Researcher: The target is a winged helix DNA-binding domain-containing protein from Prochlorococcus, with this sequence: MVDLASVAMTSEMELLDMRSKKRAAQAMRCLRFDTRFYTDAQTTGLNAEHVWQQARQYCLPGCSWFQRADAVEAAFRWLITVGVLRREVDGQGLTAKIRLTPLGRQLLEQSPGLPTQRAGIFERLQHNLRRLWPRQ

The starting binder is a nanobody: QVQLVEYGGGSVQAGGYLRLSCVASGSISSLYAIGWYRQAPGKERELVASILNDGKPLYADSVKGRFTISRDNAKNTVYLQMNSLKPEDTAVYYCAALRLEPPPAAYWGQGTQVTVSS

In silico complex, binder last:
Amino acid sequence: MVDLASVAMTSEMELLDMRSKKRAAQAMRCLRFDTRFYTDAQTTGLNAEHVWQQARQYCLPGCSWFQRADAVEAAFRWLITVGVLRREVDGQGLTAKIRLTPLGRQLLEQSPGLPTQRAGIFERLQHNLRRLWPRQ
Amino acid sequence: QVQLVEYGGGSVQAGGYLRLSCVASGSISSLYAIGWYRQAPGKERELVASILNDGKPLYADSVKGRFTISRDNAKNTVYLQMNSLKPEDTAVYYCAALRLEPPPAAYWGQGTQVTVSS
Repeated sequence: MVDLASVAMTSEMELLDMRSKKRAAQAMRCLRFDTRFYTDAQTTGLNAEHVWQQARQYCLPGCSWFQRADAVEAAFRWLITVGVLRREVDGQGLTAKIRLTPLGRQLLEQSPGLPTQRAGIFERLQHNLRRLWPRQ
Repeated sequence: QVQLVEYGGGSVQAGGYLRLSCVASGSISSLYAIGWYRQAPGKERELVASILNDGKPLYADSVKGRFTISRDNAKNTVYLQMNSLKPEDTAVYYCAALRLEPPPAAYWGQGTQVTVSS
């Protein structure tokens, strides 16, 4: 017998999961990291300075946020917030290096062209307003 | 540093109209975008309408033809004319602004309640 309360809970969890994946995919599309950035992050830890120095390999056209290493770090923090990246851990705790999460890998496997897709203006506005939300 | 204050929310019957105002404490002419978002209970905030720095208006599909966004740079004010209101338009409406030139920043108002009864 299917419990109506259980069905309602499952539907809500599915909606929340879809919103989480939508935000993650949006970030991957809008931040203009090339697919290679994500695949390299799957196999090794990357830091912002390295990514900034290797912008020819990692940035797509429209990548204005990577003019400085601190702007790359801000993009990392947003990708961590939406669940695409995580901090690498060593004996001292969390490091400045990032790695691709299982969610990030799943999104790439489901849509290999995702990072190179062009976001429309509505999606870019929504993305920027969410990531720049005042912390206070 | 821009502060945004919304005015004009309230309750109306379906088919009615409201006009929202968003008054900014600083110049809105240098912003990349300024516009309106709404959040219904249990849902995420969604874009309703925005004006870009080139003056181009953008509308969510759900409000096209019913809502009109405009701005008055001299008064640092953005308006949202909401016509043919429906119960599904019920939400807290937020004014939001985006600056993309360094340092990039987003600004949000406190929100104003719009309630549309059937």

How does it sit on the target?

Modeller: All structures here are modelled, so every effect on binding is a prediction rather than a measurement. Numbering is sequential along each chain, with no antibody scheme.

The nanobody covers a hydrophobic helical stretch. Its Tyr32, Leu47, Leu52 and Leu58 gather around target Ile121, Phe122 and Leu125. Its CDR3 loop meets target Trp65, Asn128, Leu129 and Leu132, while framework Tyr37, Arg45 and Trp108 cover target Leu129, Trp133 and Pro134. Binder Glu44 forms salt bridges with target Arg19 and Arg130.

Researcher: What does Y59R do in CDR2?

Modeller: Tyr59 only grazes target Phe122. The variant ranks worse than the start. Arginine keeps that marginal contact, but binder Ala106 loses its packing against target Leu129. The contacts at position 59 do not explain the drop.

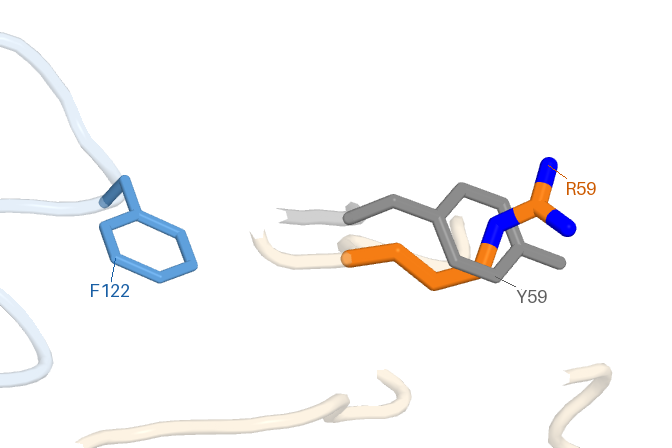
Y59R beside target Phe122, with the old side chain gray, the new one orange and target residues blue. These views use one predicted model apiece and draw its polar contacts as dashes; the description keeps to bonds found in a majority of the models.

Researcher: And E101G in CDR3?

Modeller: Glu101 has no stable partner on the target. This replacement is strongly disfavored by the calculation, and no reliable binding pose emerges. Glycine might loosen this version of the loop too much, though the contacts offer no explanation.

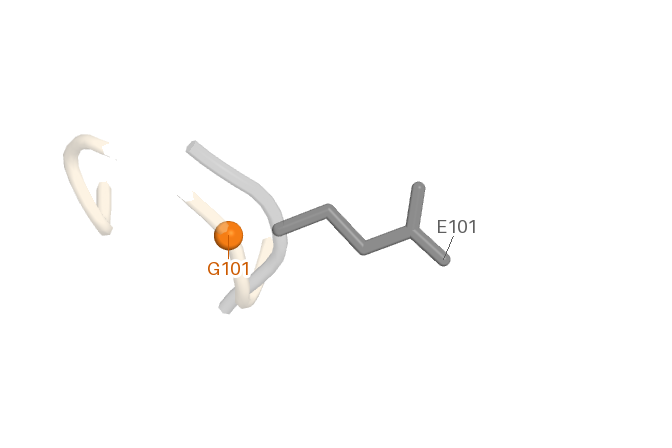
E101G, with the variant laid onto the earlier design's pose and no target residue close enough to draw.

Researcher: What about Y59E together with L100T?

Modeller: Tyr59 brushes target Phe122, and Leu100 in CDR3 rests on target Trp65 and Asn128. The pair ranks about the same, so the parent sequence stays. Glu59 still brushes Phe122, while Thr100 makes no lasting contact. Binder Ala60 and Tyr94 pick up target Phe122 and Trp133, perhaps offsetting the packing lost at positions 100 and 106.

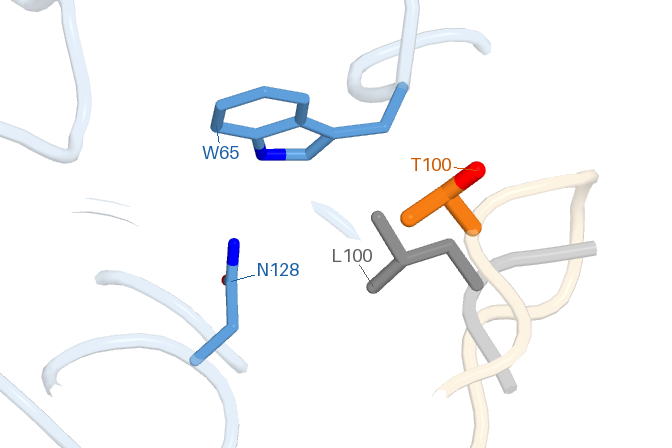
L100T with target Trp65 and Asn128.

Researcher: How do Y32I and P104F fare?

Modeller: Tyr32 in CDR1 lies against target Ile121 and Leu125, and Pro104 in CDR3 against target Trp65 and Leu132. The variant underperforms badly in silico. The model cannot place it with confidence. Losing the tyrosine ring or exchanging a rigid proline for a bulky aromatic could each be responsible.

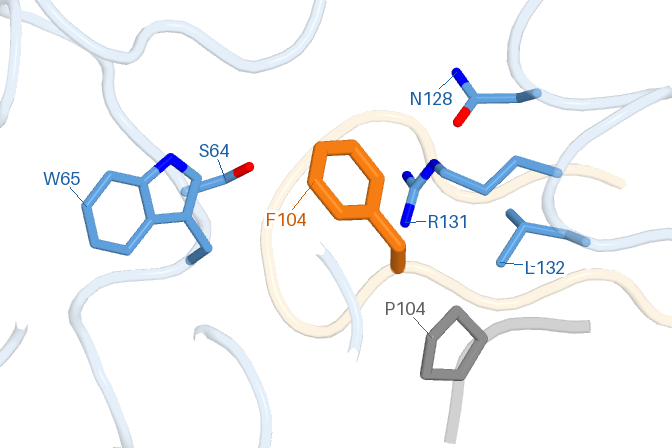
P104F among target Ser64, Trp65, Asn128, Arg131 and Leu132.

Researcher: What happens with S50R?

Modeller: Ser50 in CDR2 just reaches target Leu125. With arginine there, the nanobody is far less likely to bind, by the model, and has no dependable pose. A long, charged side chain probably fits poorly beside this hydrophobic patch.

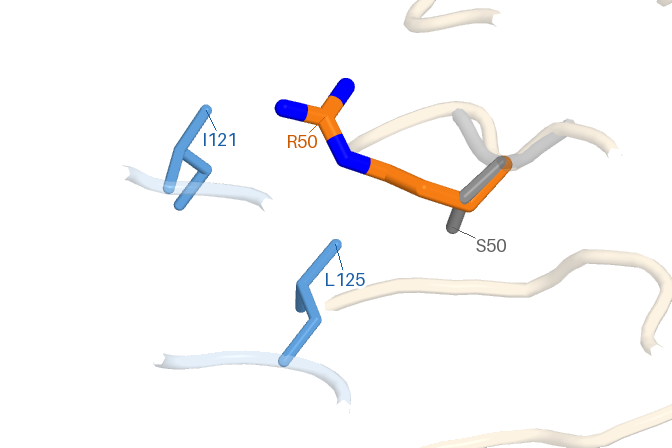
S50R laid onto the earlier design's pose, near target Ile121 and Leu125.

Researcher: And A96F with P103G, both in CDR3?

Modeller: Ala96 lightly touches target Leu129, and Pro103 has no consistent contact. This variant outperforms the start in silico and becomes the parent sequence. Phe96 packs against target Leu125 and Leu129, while Gly103 remains unengaged. Binder Tyr37, Leu47 and Ala60 gain packing, although Tyr32, Leu98 and Leu100 lose some. The ring plausibly fills hydrophobic space that alanine leaves open, but a change in loop flexibility may also contribute.

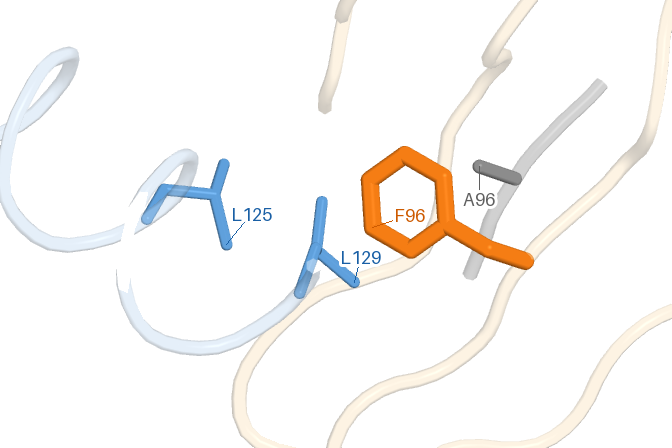
A96F with target Leu125 and Leu129.

Researcher: From that parent, what do F96L and E101Q do?

Modeller: Phe96 sits on target Leu125 and Leu129, and Glu101 now skims target Ser64 and Gln67. The result ranks far worse. Leu96 retains only Leu129, and Gln101 has no steady partner. Binder Trp108 also loses target Leu129, and binder Glu44 its bridge to Arg130. Leucine may fill the space less well, though its effect cannot be separated from the glutamine's.

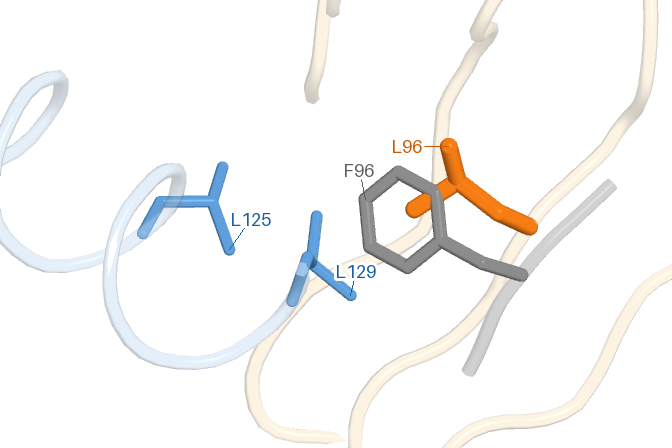
F96L with target Leu125 and Leu129.

Researcher: How about L52V with F96T?

Modeller: Leu52 in CDR2 contacts target Ile121, and Phe96 contacts target Leu125 and Leu129. This is expected to be a much weaker binder. Both new side chains barely reach the helix, and binder Tyr37 loses target Trp133. Shortening both probably leaves the interface underfilled.

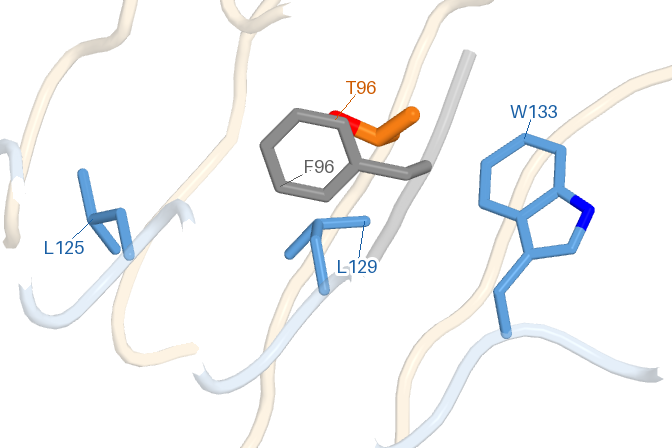
F96T with target Leu125, Leu129 and Trp133.

Researcher: What about L58V with E101G?

Modeller: Leu58 in CDR2 lies on target Ile121 and Phe122, while Glu101 skims target Ser64 and Gln67. The pair is favored by the calculation and is carried forward. Val58 keeps both contacts and adds target Leu125, and Gly101 grazes target Trp65. Binder Tyr32 and Leu52 regain Leu125 as Phe96 gives it up. The compact valine may let its neighbors settle onto the helix. Since E101G alone ranks far worse in the starting design, its effect seems to depend on the surrounding sequence.

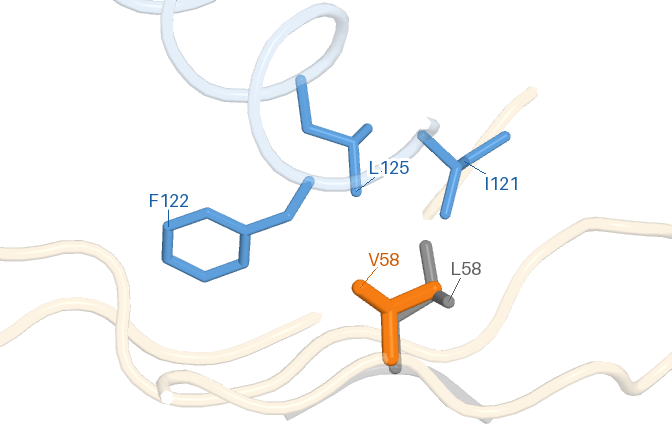
L58V with target Ile121, Phe122 and Leu125.

Researcher: What follows from F96K and A106F?

Modeller: In the new parent sequence, Phe96 meets target Leu129 and Trp133, and Ala106 meets target Leu132 and Trp133. The variant ranks far worse, with no trustworthy pose. Burying a lysine charge among hydrophobic residues is probably costly, and a ring at 106 may crowd the same patch.

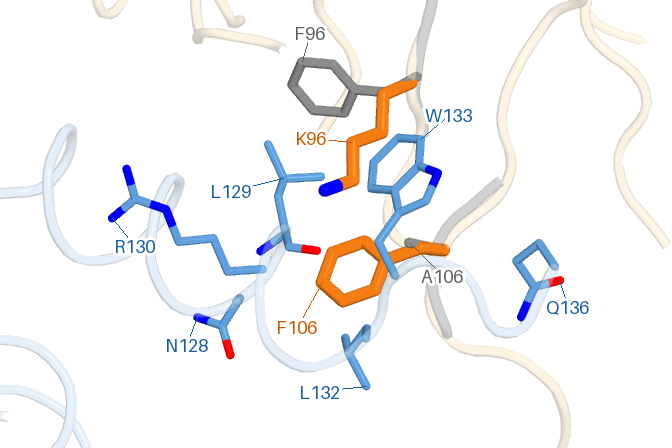
A106F and F96K laid onto the earlier design's pose, near target Leu129, Leu132 and Trp133.

Researcher: And F96A with G101Y?

Modeller: Phe96 rests on target Leu129 and Trp133, and Gly101 grazes target Trp65. The calculation strongly disfavors this pair. Tyr101 gains packing against target Gln67, but Ala96 hardly reaches Leu129. A new contact at the edge may not make up for a gap in the center, or tyrosine may itself strain the loop.

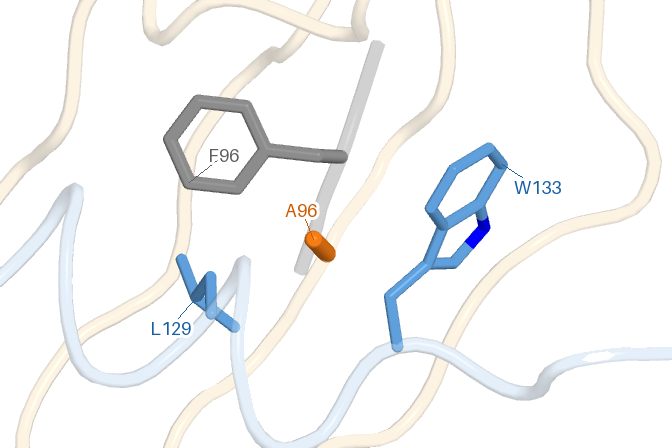
F96A with target Leu129 and Trp133.

Researcher: How does L100R with A106P compare?

Modeller: Leu100 leans on target Asn128, and Ala106 on target Leu132 and Trp133. The variant underperforms the parent sequence in silico. Arg100 finds no stable partner, and Pro106 keeps only Leu132. Binder Leu52 and Val58 also lose some packing, which suggests the replacements shift how the nanobody sits.

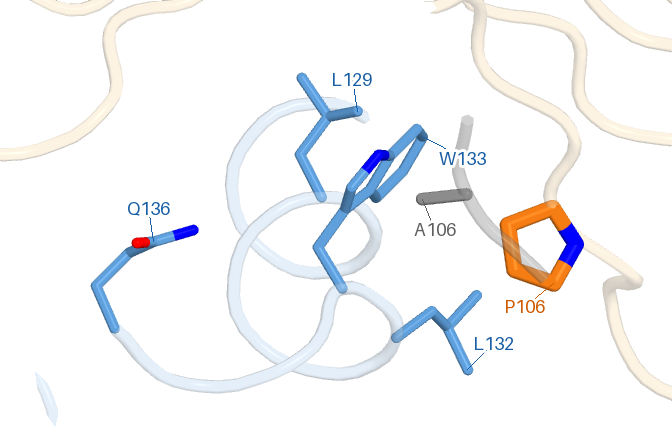
A106P with target Leu129, Leu132, Trp133 and Gln136.

Researcher: What about F96L paired with P102E?

Modeller: Phe96 contacts target Leu129 and Trp133, whereas Pro102 in CDR3 has no regular partner. By the model, this variant is less likely to bind. Glu102 forms a salt bridge with target Arg68, but Leu96 holds only Trp133. Salt bridges exposed to water often add little, so this one may not repay the lost packing.

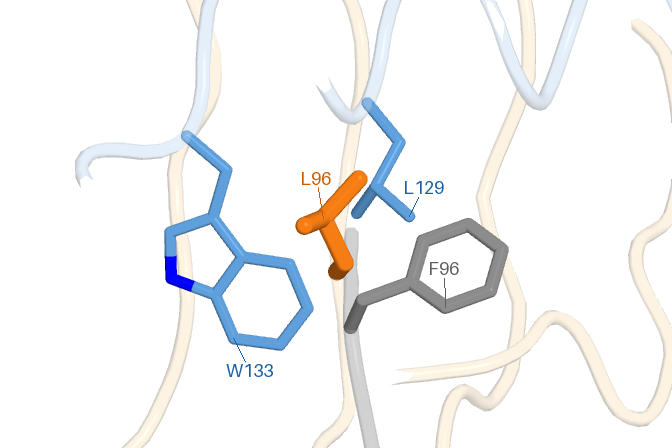
F96L with target Leu129 and Trp133.

Researcher: And F96V with G101R?

Modeller: Phe96 again starts on target Leu129 and Trp133, with Gly101 just touching target Trp65. A weaker binder is expected. Val96 keeps Trp133 but loses Leu129, and Arg101 only brushes target Ser64. Binder Arg45 gains hydrogen bonds to the target backbone at Trp133 and Pro134, apparently too little to offset losses that include binder Glu44's bridge to target Arg19.

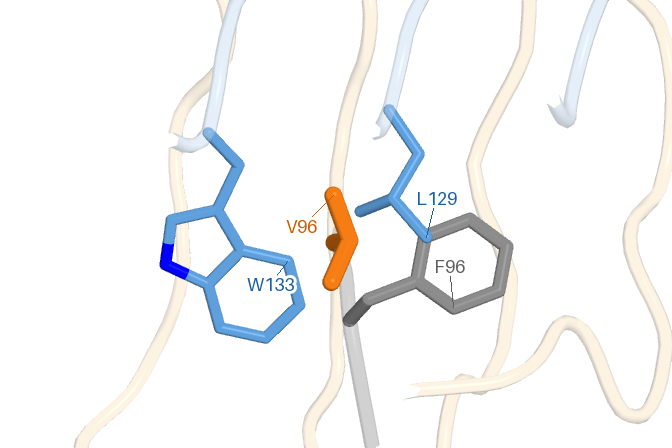
F96V with target Leu129 and Trp133.

Researcher: What does A105T do?

Modeller: Ala105 in CDR3 makes glancing contact with target Leu132. The variant ranks better and becomes the parent sequence. Thr105 touches Leu132 just as lightly, so its own contacts do not explain the gain. Elsewhere, binder Tyr37 and Leu47 gain target Leu129 and binder Tyr94 gains Trp133, while Glu44, Leu52 and Leu100 lose contacts. The branched threonine may nudge the loop so that the framework fits more closely.

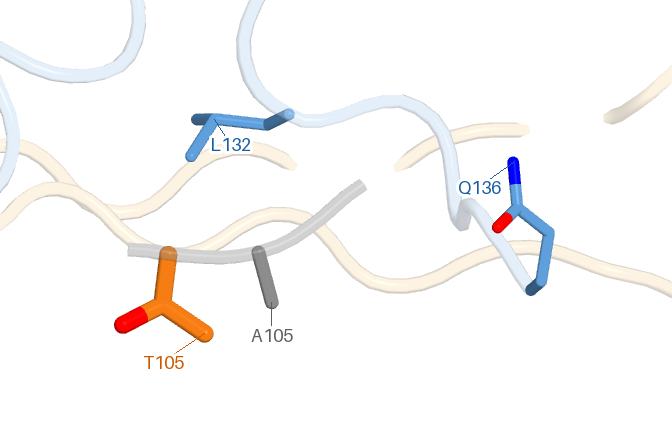
A105T with target Leu132 and Gln136.

Researcher: And Y59M?

Modeller: Tyr59 still sits at the fringe of target Phe122. The ranking is essentially unchanged, and the parent sequence keeps tyrosine. Methionine makes the same faint contact, suggesting that the ring matters little here.

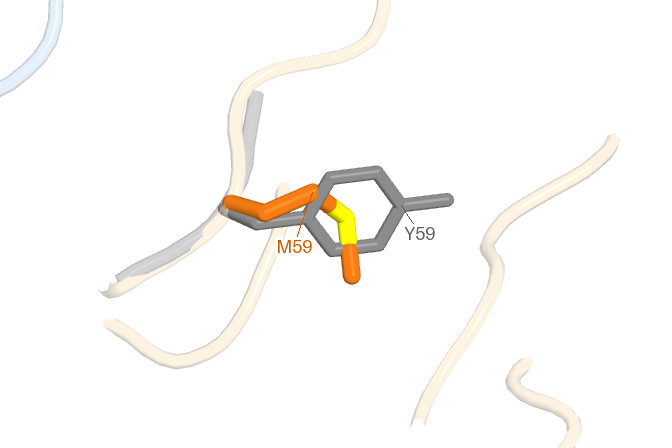
Y59M, with no target residue close enough to draw.

Researcher: Which design ranks best overall?

Modeller: The one carrying L58V, A96F, E101G, P103G and A105T: QVQLVEYGGGSVQAGGYLRLSCVASGSISSLYAIGWYRQAPGKERELVASILNDGKPVYADSVKGRFTISRDNAKNTVYLQMNSLKPEDTAVYYCFALRLGPGPTAYWGQGTQVTVSS

It ranks far better than the start, and its interface is predicted with confidence. At the edge, the backbone of binder Gly101 hydrogen-bonds to target Ser64, and binder Pro102 lies against target Gln67 and Arg68.

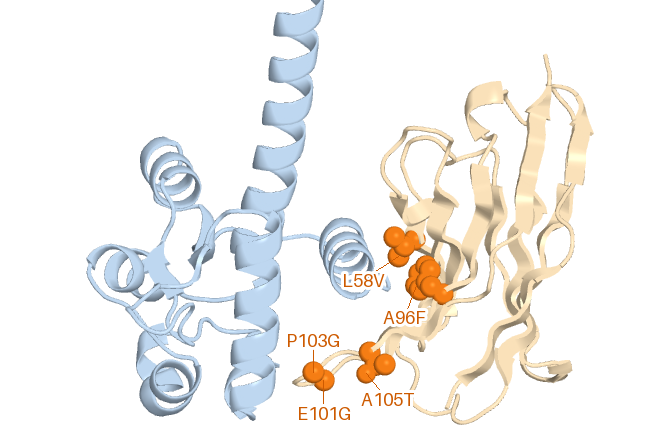
The whole final complex, with the target pale blue, the binder pale orange and side chains that differ from the start as orange spheres.

Researcher: So what does this target want from a binder?

Modeller: The predictions favor close hydrophobic coverage from target Ile121 to Pro134. Binder Tyr32, Leu47, Leu52 and Val58 supply aromatic and aliphatic surfaces around target Ile121, Phe122 and Leu125. The binder's aromatic Tyr37, Tyr94, Phe96 and Trp108, helped by Arg45, cover target Leu129 and Trp133, while compact Pro104 and Ala106 sit against target Leu132.

Phenylalanine appears preferred at binder position 96. Every variant replacing it ranks worse, although each carries another replacement too. Threonine is favored at 105, while glycine at 101 is accepted only alongside other changes. Binder Glu44 pairs with target Arg23 in the best design, but its partners vary, so no particular salt bridge looks essential.

The predictions argue against arginine at binder positions 50 and 59 and, less certainly, against bulky rings at 104 and 106. They also discourage trading central hydrophobic packing for polar contacts at the edge.